# Mutating a minibinder against a DUF3991 protein

The target was a DUF3991 domain-containing protein from Pseudomonadota. Its binding site combined an arginine-rich N-terminal strand with neighboring helices and a glycine-rich loop. Every structure here was computed, so read each binding effect as a prediction rather than a measurement.

Target sequence: MVARRLRISFSTSTLTRLRQMPACDTLALLATYLKPDPTYRPVKDDRSARWHLSTGRGEFEIVTTGSKWYDTRAKRGGGGAIDLAMYLLDLSFVDAVKFLMRKVERHGADHPQGIAANRR

Starting minibinder, 82 residues: GSVNKNGEVDVEVVEIEKDGKHITVTFYPNDSGRLAITAYVDGKRVPLEEVLKDKEIREELKKILREEVEDEEELKEFLEKL

Here is the predicted structure of the unmutated complex.
Amino acid sequence: MVARRLRISFSTSTLTRLRQMPACDTLALLATYLKPDPTYRPVKDDRSARWHLSTGRGEFEIVTTGSKWYDTRAKRGGGGAIDLAMYLLDLSFVDAVKFLMRKVERHGADHPQGIAANRR
Amino acid sequence: GSVNKNGEVDVEVVEIEKDGKHITVTFYPNDSGRLAITAYVDGKRVPLEEVLKDKEIREELKKILREEVEDEEELKEFLEKL
Repeated sequence: MVARRLRISFSTSTLTRLRQMPACDTLALLATYLKPDPTYRPVKDDRSARWHLSTGRGEFEIVTTGSKWYDTRAKRGGGGAIDLAMYLLDLSFVDAVKFLMRKVERHGADHPQGIAANRR
Repeated sequence: GSVNKNGEVDVEVVEIEKDGKHITVTFYPNDSGRLAITAYVDGKRVPLEEVLKDKEIREELKKILREEVEDEEELKEFLEKL
């Protein structure tokens, strides 16, 4: 058996910003298909919504409340976008943080403007 | 792991080569600031319990926890996961 240890550091502000992201926004970044469930009636918090979605891992039913999320079928939840990305995409913590950093950065820059001006 | 008070968070990644398998165990603070431990075999997420079936791996992870975690109550809590 050969064992090696690595230490990888992230800024606290980066992790906090990712963890504070609304879970519904995180689902939009992660899911191939995302649909709200209009039949859902919140019990404890009127901000709660239920979603049906798919990723490369399969299909999920997720309840979101602010930044928190809960998979009603698997009975698993989490407190933020990092845990959600780890769960829905089967990523390590490190890979989930890197993935979300890329998605947030690219999503803000991913609106090409030149093509839209001539089509209208 | 540990939360760095200098505005950084340290994540420990332990890579183990045994019996032709590449095993990765990641220690990180979850959203509550508590230690979370996740395991991977050849890049695929597995339950930590599956990796812990191997006594040599279990003892190596305990050794790392004892070296990295200074708070006795926190260490005791983490060792109960192993």

The binder's second strand paired with the target's strand through backbone hydrogen bonds. Its third strand faced the target's helices, and its second helix lay beside target M1, R5 and R7. Each candidate carried mutations to the current lead, initially this starting design, and was compared with it.

## V13->A + Y28->Q

This candidate was a large predicted regression from the current lead. Binder V13 had paired with target L6, while Y28, on the third strand, had rested against target M86 and F93. No reliable bound arrangement emerged. Lost hydrophobic bulk was a plausible cause, though neither mutation was tested alone.

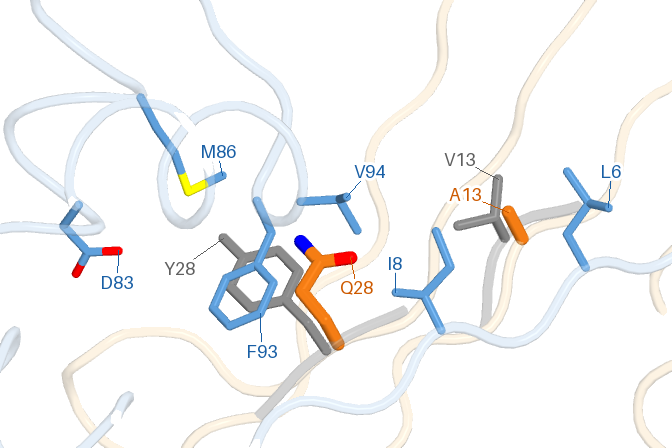
V13->A + Y28->Q near target L6, I8, M86 and F93, with old side chains gray, new ones orange and target residues blue. Throughout, dashed lines are the polar contacts of just the one model drawn; the discussion ignores those that don't recur across predictions.

## Y40->F + E68->H

The binding prediction for this pair was an improvement. On the binder's fourth strand, Y40 had touched target S92, whereas F40 also reached D90 and L91. In the binder's helix, H68 gave up salt bridges to target R5 and R7. Better packing without the hydroxyl may have outweighed that loss. Both mutations were carried forward.

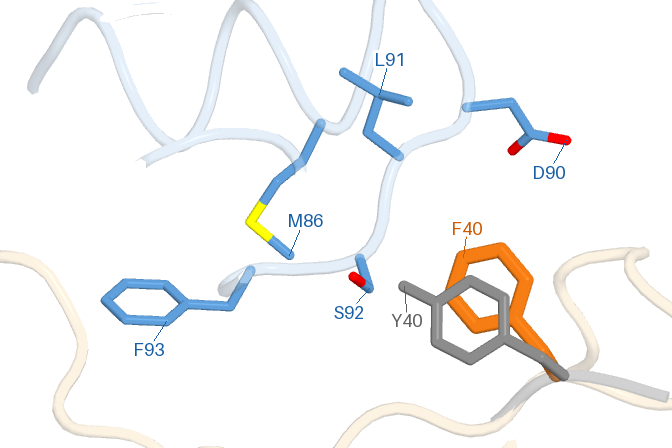
Y40->F beside target D90, L91 and S92.

## D10->Q + H68->Y

Introducing these mutations left predicted affinity about the same, so neither was kept. Binder Q10 preserved aspartate's contact with target R7 and hydrogen bond to S9, suggesting that a neutral polar group could serve. Binder position 68 went from marginal contact to nothing steady.

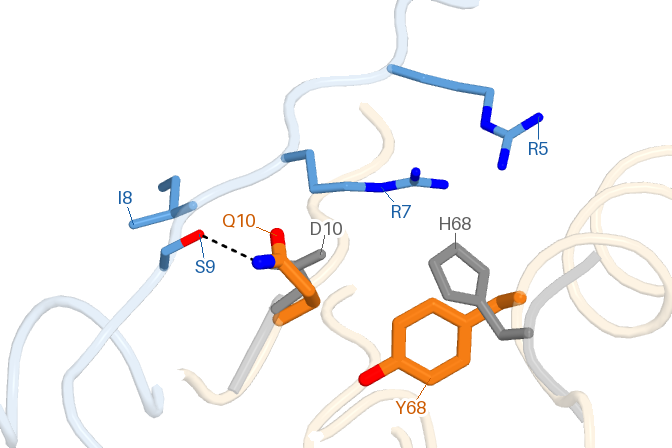
D10->Q + H68->Y with target R5, R7 and S9.

## E12->R + V14->D

The computed verdict was essentially unchanged binding, and the lead stayed. Binder R12 replaced salt bridges to target R5 and R7 with a like charge near R7, while D14 lost valine's packing against R5. A new salt bridge from binder E60 to target R5 may have compensated.

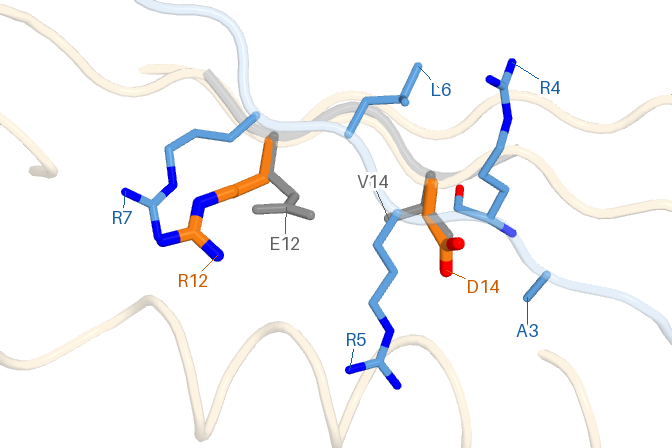
E12->R + V14->D along target A3 through R7.

## V9->N + I64->W

With these changes, the binder's modeled hold loosened. Binder N9 still touched target L15 and added hydrogen bonds to F10 and T12, while W64 lay against target R5 as isoleucine had. Placing a polar amide beside leucine may have cost more than those bonds repaid, although the bulky tryptophan could also have been responsible.

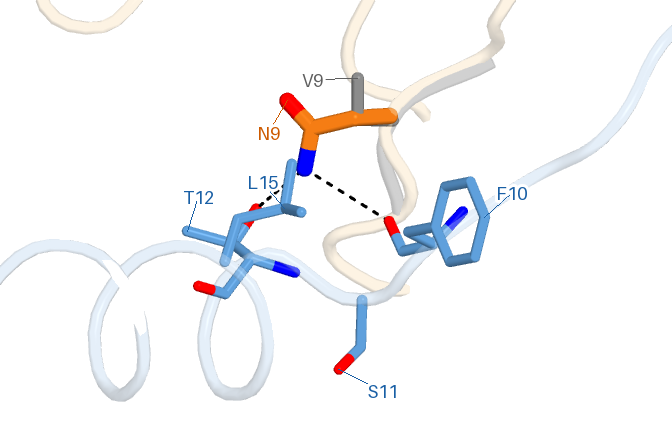
V9->N among target F10, T12 and L15.

## E15->F + E17->K

Predicted binding held steady, leaving the lead in place. Binder F15 traded a salt bridge with target R4 for hydrophobic contact with L6, possibly an even exchange. Both binder positions kept their backbone bonds, to target R4 and V2, which need no particular side-chain charge.

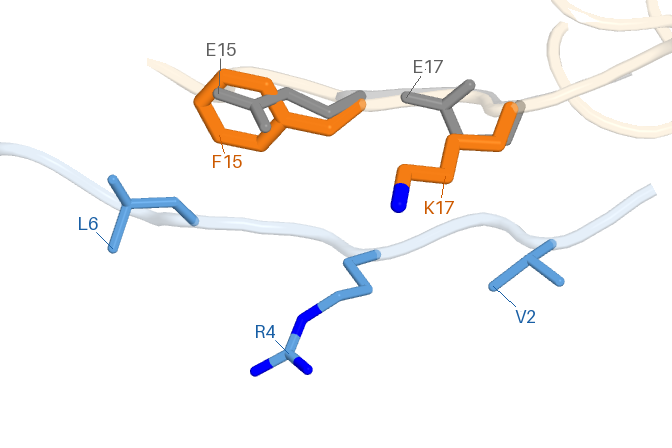
E15->F + E17->K opposite target V2, R4 and L6.

## Y28->K + E56->K

This candidate fell far behind the current lead in predicted binding and could not be placed confidently on the target. Binder Y28 had covered target M86 and F93, and E56 had touched target M1. Lysine's charge probably suited the hydrophobic M86 and F93 poorly, though the helix mutation may have contributed.

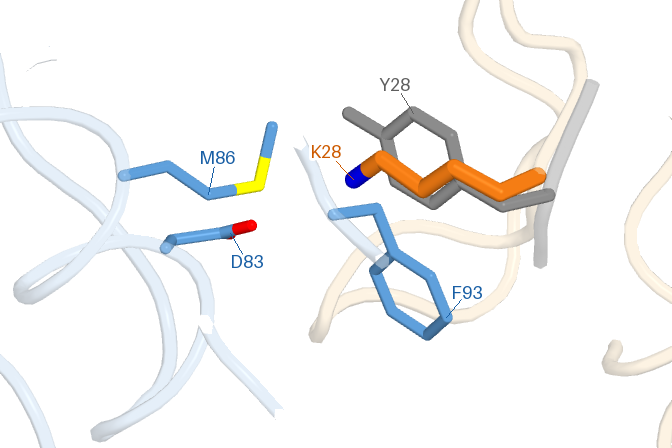
Y28->K near target D83, M86 and F93.

## V11->W + E15->L

The prediction here was much weaker binding. Binder V11 had nestled against target F10, F93 and V94. Tryptophan kept the backbone pairing but touched I8 in place of V94, while binder L15 lost the salt bridge to target R4. Since an earlier candidate had tolerated losing that bridge, the oversized W11 was the likelier cause.

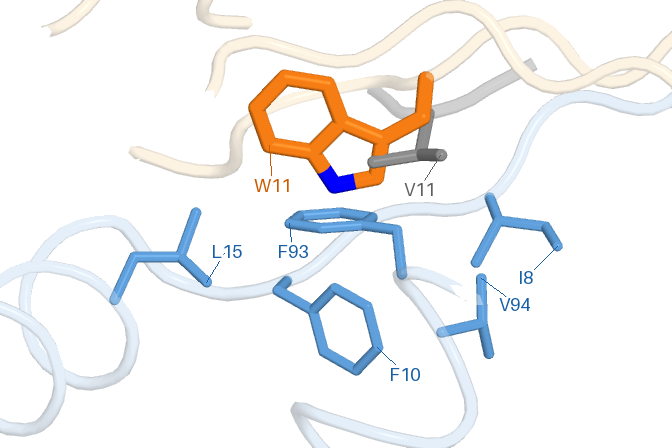
V11->W among target I8, F10, F93 and V94.

## V9->Y + V13->I

Introducing this pair kept expected affinity roughly level, and neither mutation was adopted. Binder Y9 lost valine's contact with target L15, while the longer I13 reached target I8. Both retained their backbone bonds, and new packing by binder V3 and E8 may have helped offset the loss.

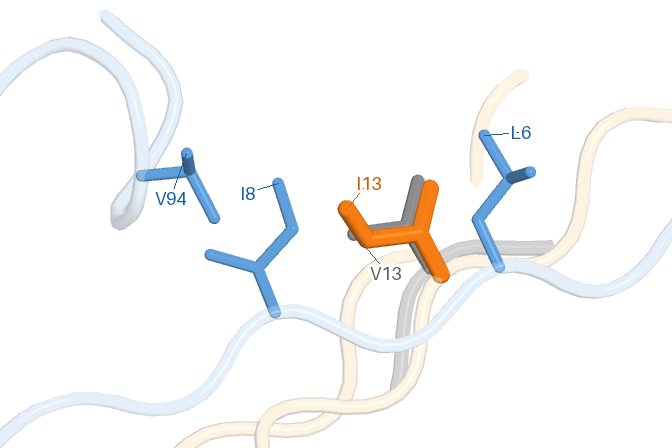
V13->I beside target L6, I8 and V94.

## G7->Y + E17->W

The modeled verdict was no real change, so the lead remained. Binder Y7 kept glycine's backbone bonds to target T12. Binder W17 added packing against target V2 and R4, but E67 lost its salt bridge to target R5. The strand's ends apparently had room for large rings, without a net benefit.

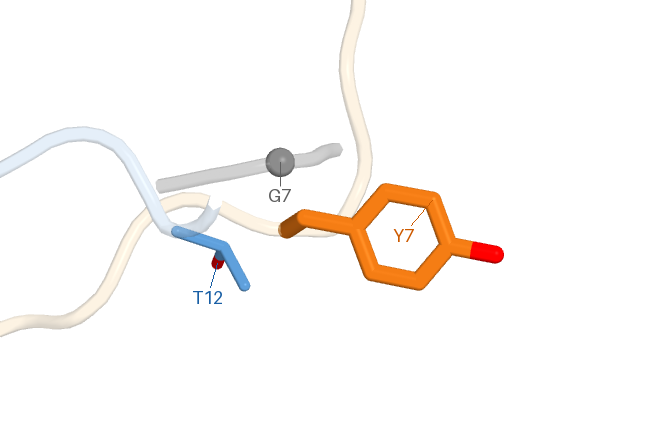
G7->Y next to target T12.

## K18->R + Y28->M

These changes made the predicted hold far looser. Binder R18 lost lysine's contact with target M1, and M28 touched target F93 but no longer M86. A flexible hydrophobic chain seemed a poor substitute for tyrosine's broad ring, although the two losses could not be separated.

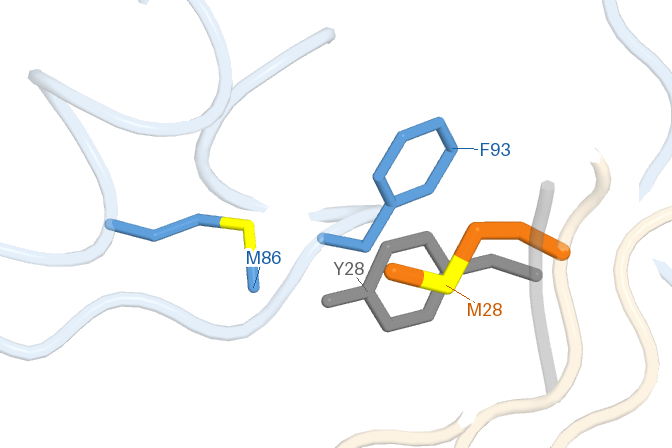
Y28->M with target M86 and F93.

## P29->E + H68->E

Predicted binding improved over the current lead. Returning binder position 68 to its starting glutamate restored salt bridges to target R5 and R7. On the binder's third strand, E29 kept proline's backbone bond to target R19, while nearby D31 regained a salt bridge to R19 and a hydrogen bond to target G80. Charge pairing and a less constrained backbone may both have helped. Both mutations were carried forward.

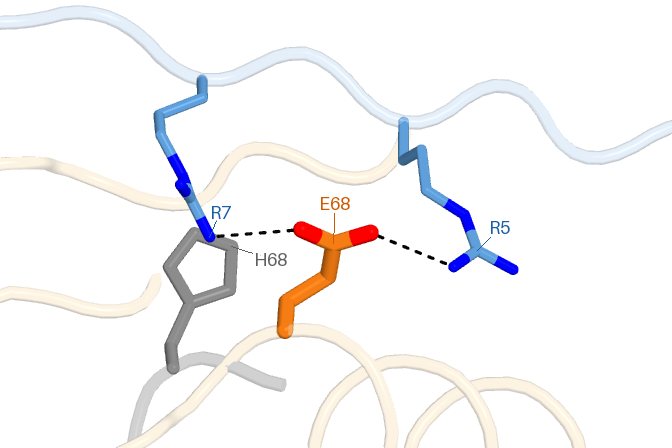
H68->E near target R5 and R7, with the old binder laid onto the new pose.

## D10->E + Y28->W

This candidate was a steep regression in computed binding. Binder E10 exchanged a hydrogen bond to target S9 for a salt bridge to R7. Binder W28 still covered target M86 and F93, but D31 lost its bonds to the backbone of target A81 and I82. The larger ring may have displaced the binder's neighboring loop.

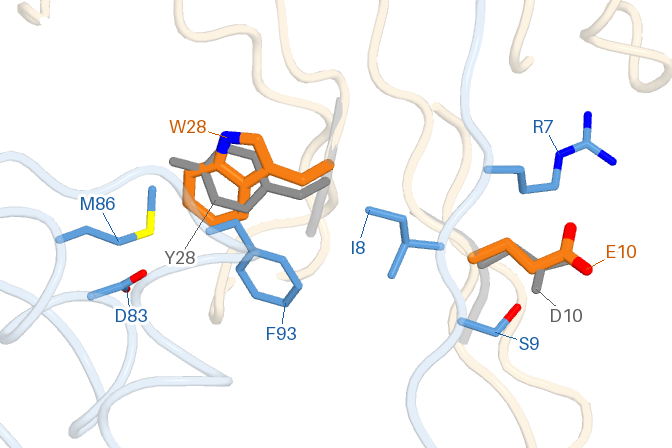
D10->E + Y28->W with target R7, S9, M86 and F93.

## S32->T + E56->V

The binding prediction was about the same, and the pair was set aside. In the binder's loop, T32 only grazed target G79 and D83, much as serine had. Binder V56 maintained the contact with target M1, which apparently did not require an acid.

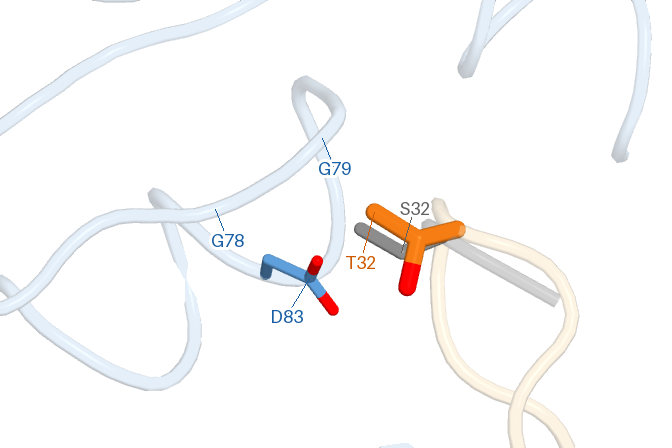
S32->T near target G78, G79 and D83.

## V13->I + N30->H

Introducing these mutations sharply lowered predicted affinity. Binder I13 added packing against target L6 and I8, and H30 formed a hydrogen bond to target D83, which asparagine had only brushed. However, binder D31 lost contacts with target G79 and G80. Because I13 had been tolerated in another pairing, a loop disturbance from H30 seemed the better explanation.

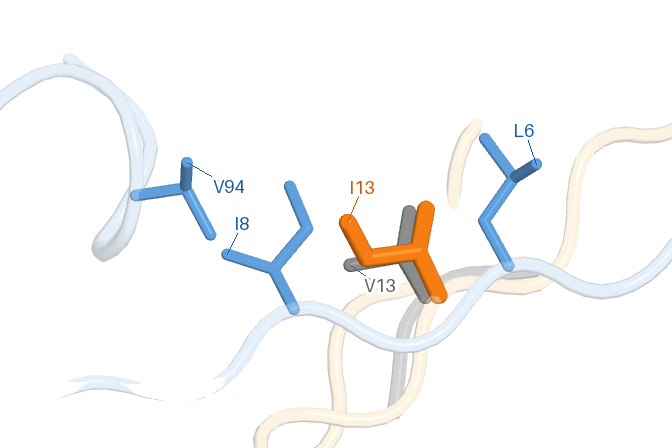
V13->I with target L6, I8 and V94.

## E17->T + E29->P

The computed verdict was reduced binding. Both binder positions kept their backbone bonds, to target V2 and R19, but binder D31 lost its salt bridge to R19 and E15 lost contact with target L6. Position 17 had accepted other residues, which pointed tentatively to the returning proline, a poor fit for most strands.

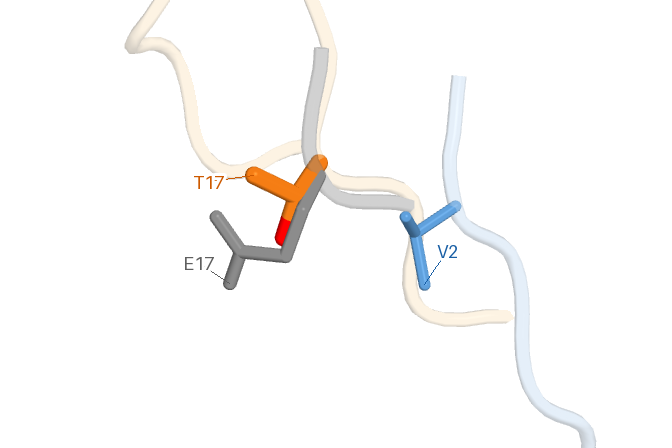
E17->T opposite target V2.

## E12->Y + F40->T

The modeled hold was neither tighter nor looser, and the lead stayed. Binder Y12 still lay against target R7, without the salt bridge. Binder T40 lost the packing against target D90, L91 and S92, while R45 shifted its hydrogen bond from target M86 to L91. The contacts did not explain why these losses cost so little.

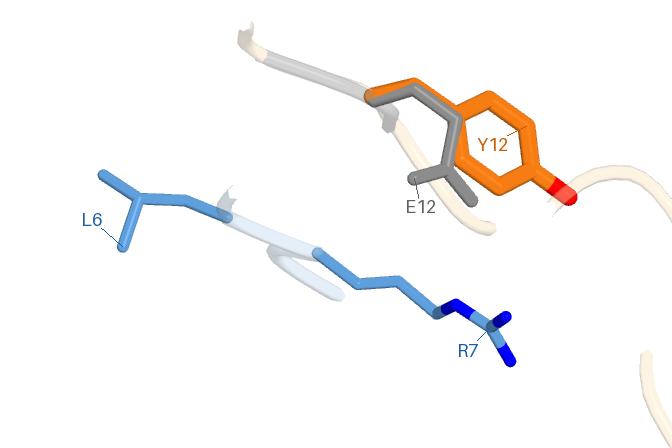
E12->Y beside target L6 and R7.

## The final design: Y40->F + P29->E

The best design came from the P29->E + H68->E candidate. With position 68 back at glutamate, it differed from the start only by Y40->F + P29->E, yet its predicted binding was far better and its modeled interface was confident.

Final sequence: GSVNKNGEVDVEVVEIEKDGKHITVTFYENDSGRLAITAFVDGKRVPLEEVLKDKEIREELKKILREEVEDEEELKEFLEKL

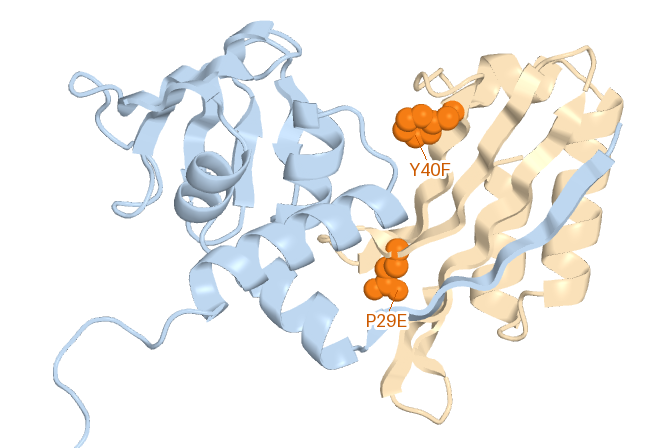
The final complex, with the target pale blue, the binder pale orange and binder E29 and F40 as orange spheres.

## What this target wants from a binder

The predictions favored a binder strand, spanning positions 7 to 17, paired backbone to backbone with the target. Along it, they favored a compact hydrophobic V11 against target F10 and F93, and possibly a nonpolar residue at position 9. Binder positions 7, 12 and 17 tolerated very different side chains.

Near the target's helices, they favored binder Y28 against target M86 and F93. Every candidate that replaced it did far worse, although each carried a second mutation. They also favored binder E29 over proline, with D31 hydrogen bonded to the backbone of target G80 through D83. Binder E67 and E68 complemented the target's arginines and F40 added packing, but neither E68 nor F40 appeared indispensable.

The changes to avoid, by these predictions, were replacing binder Y28, crowding position 11 and disturbing the binder around N30 and D31, even when the mutation added a contact of its own.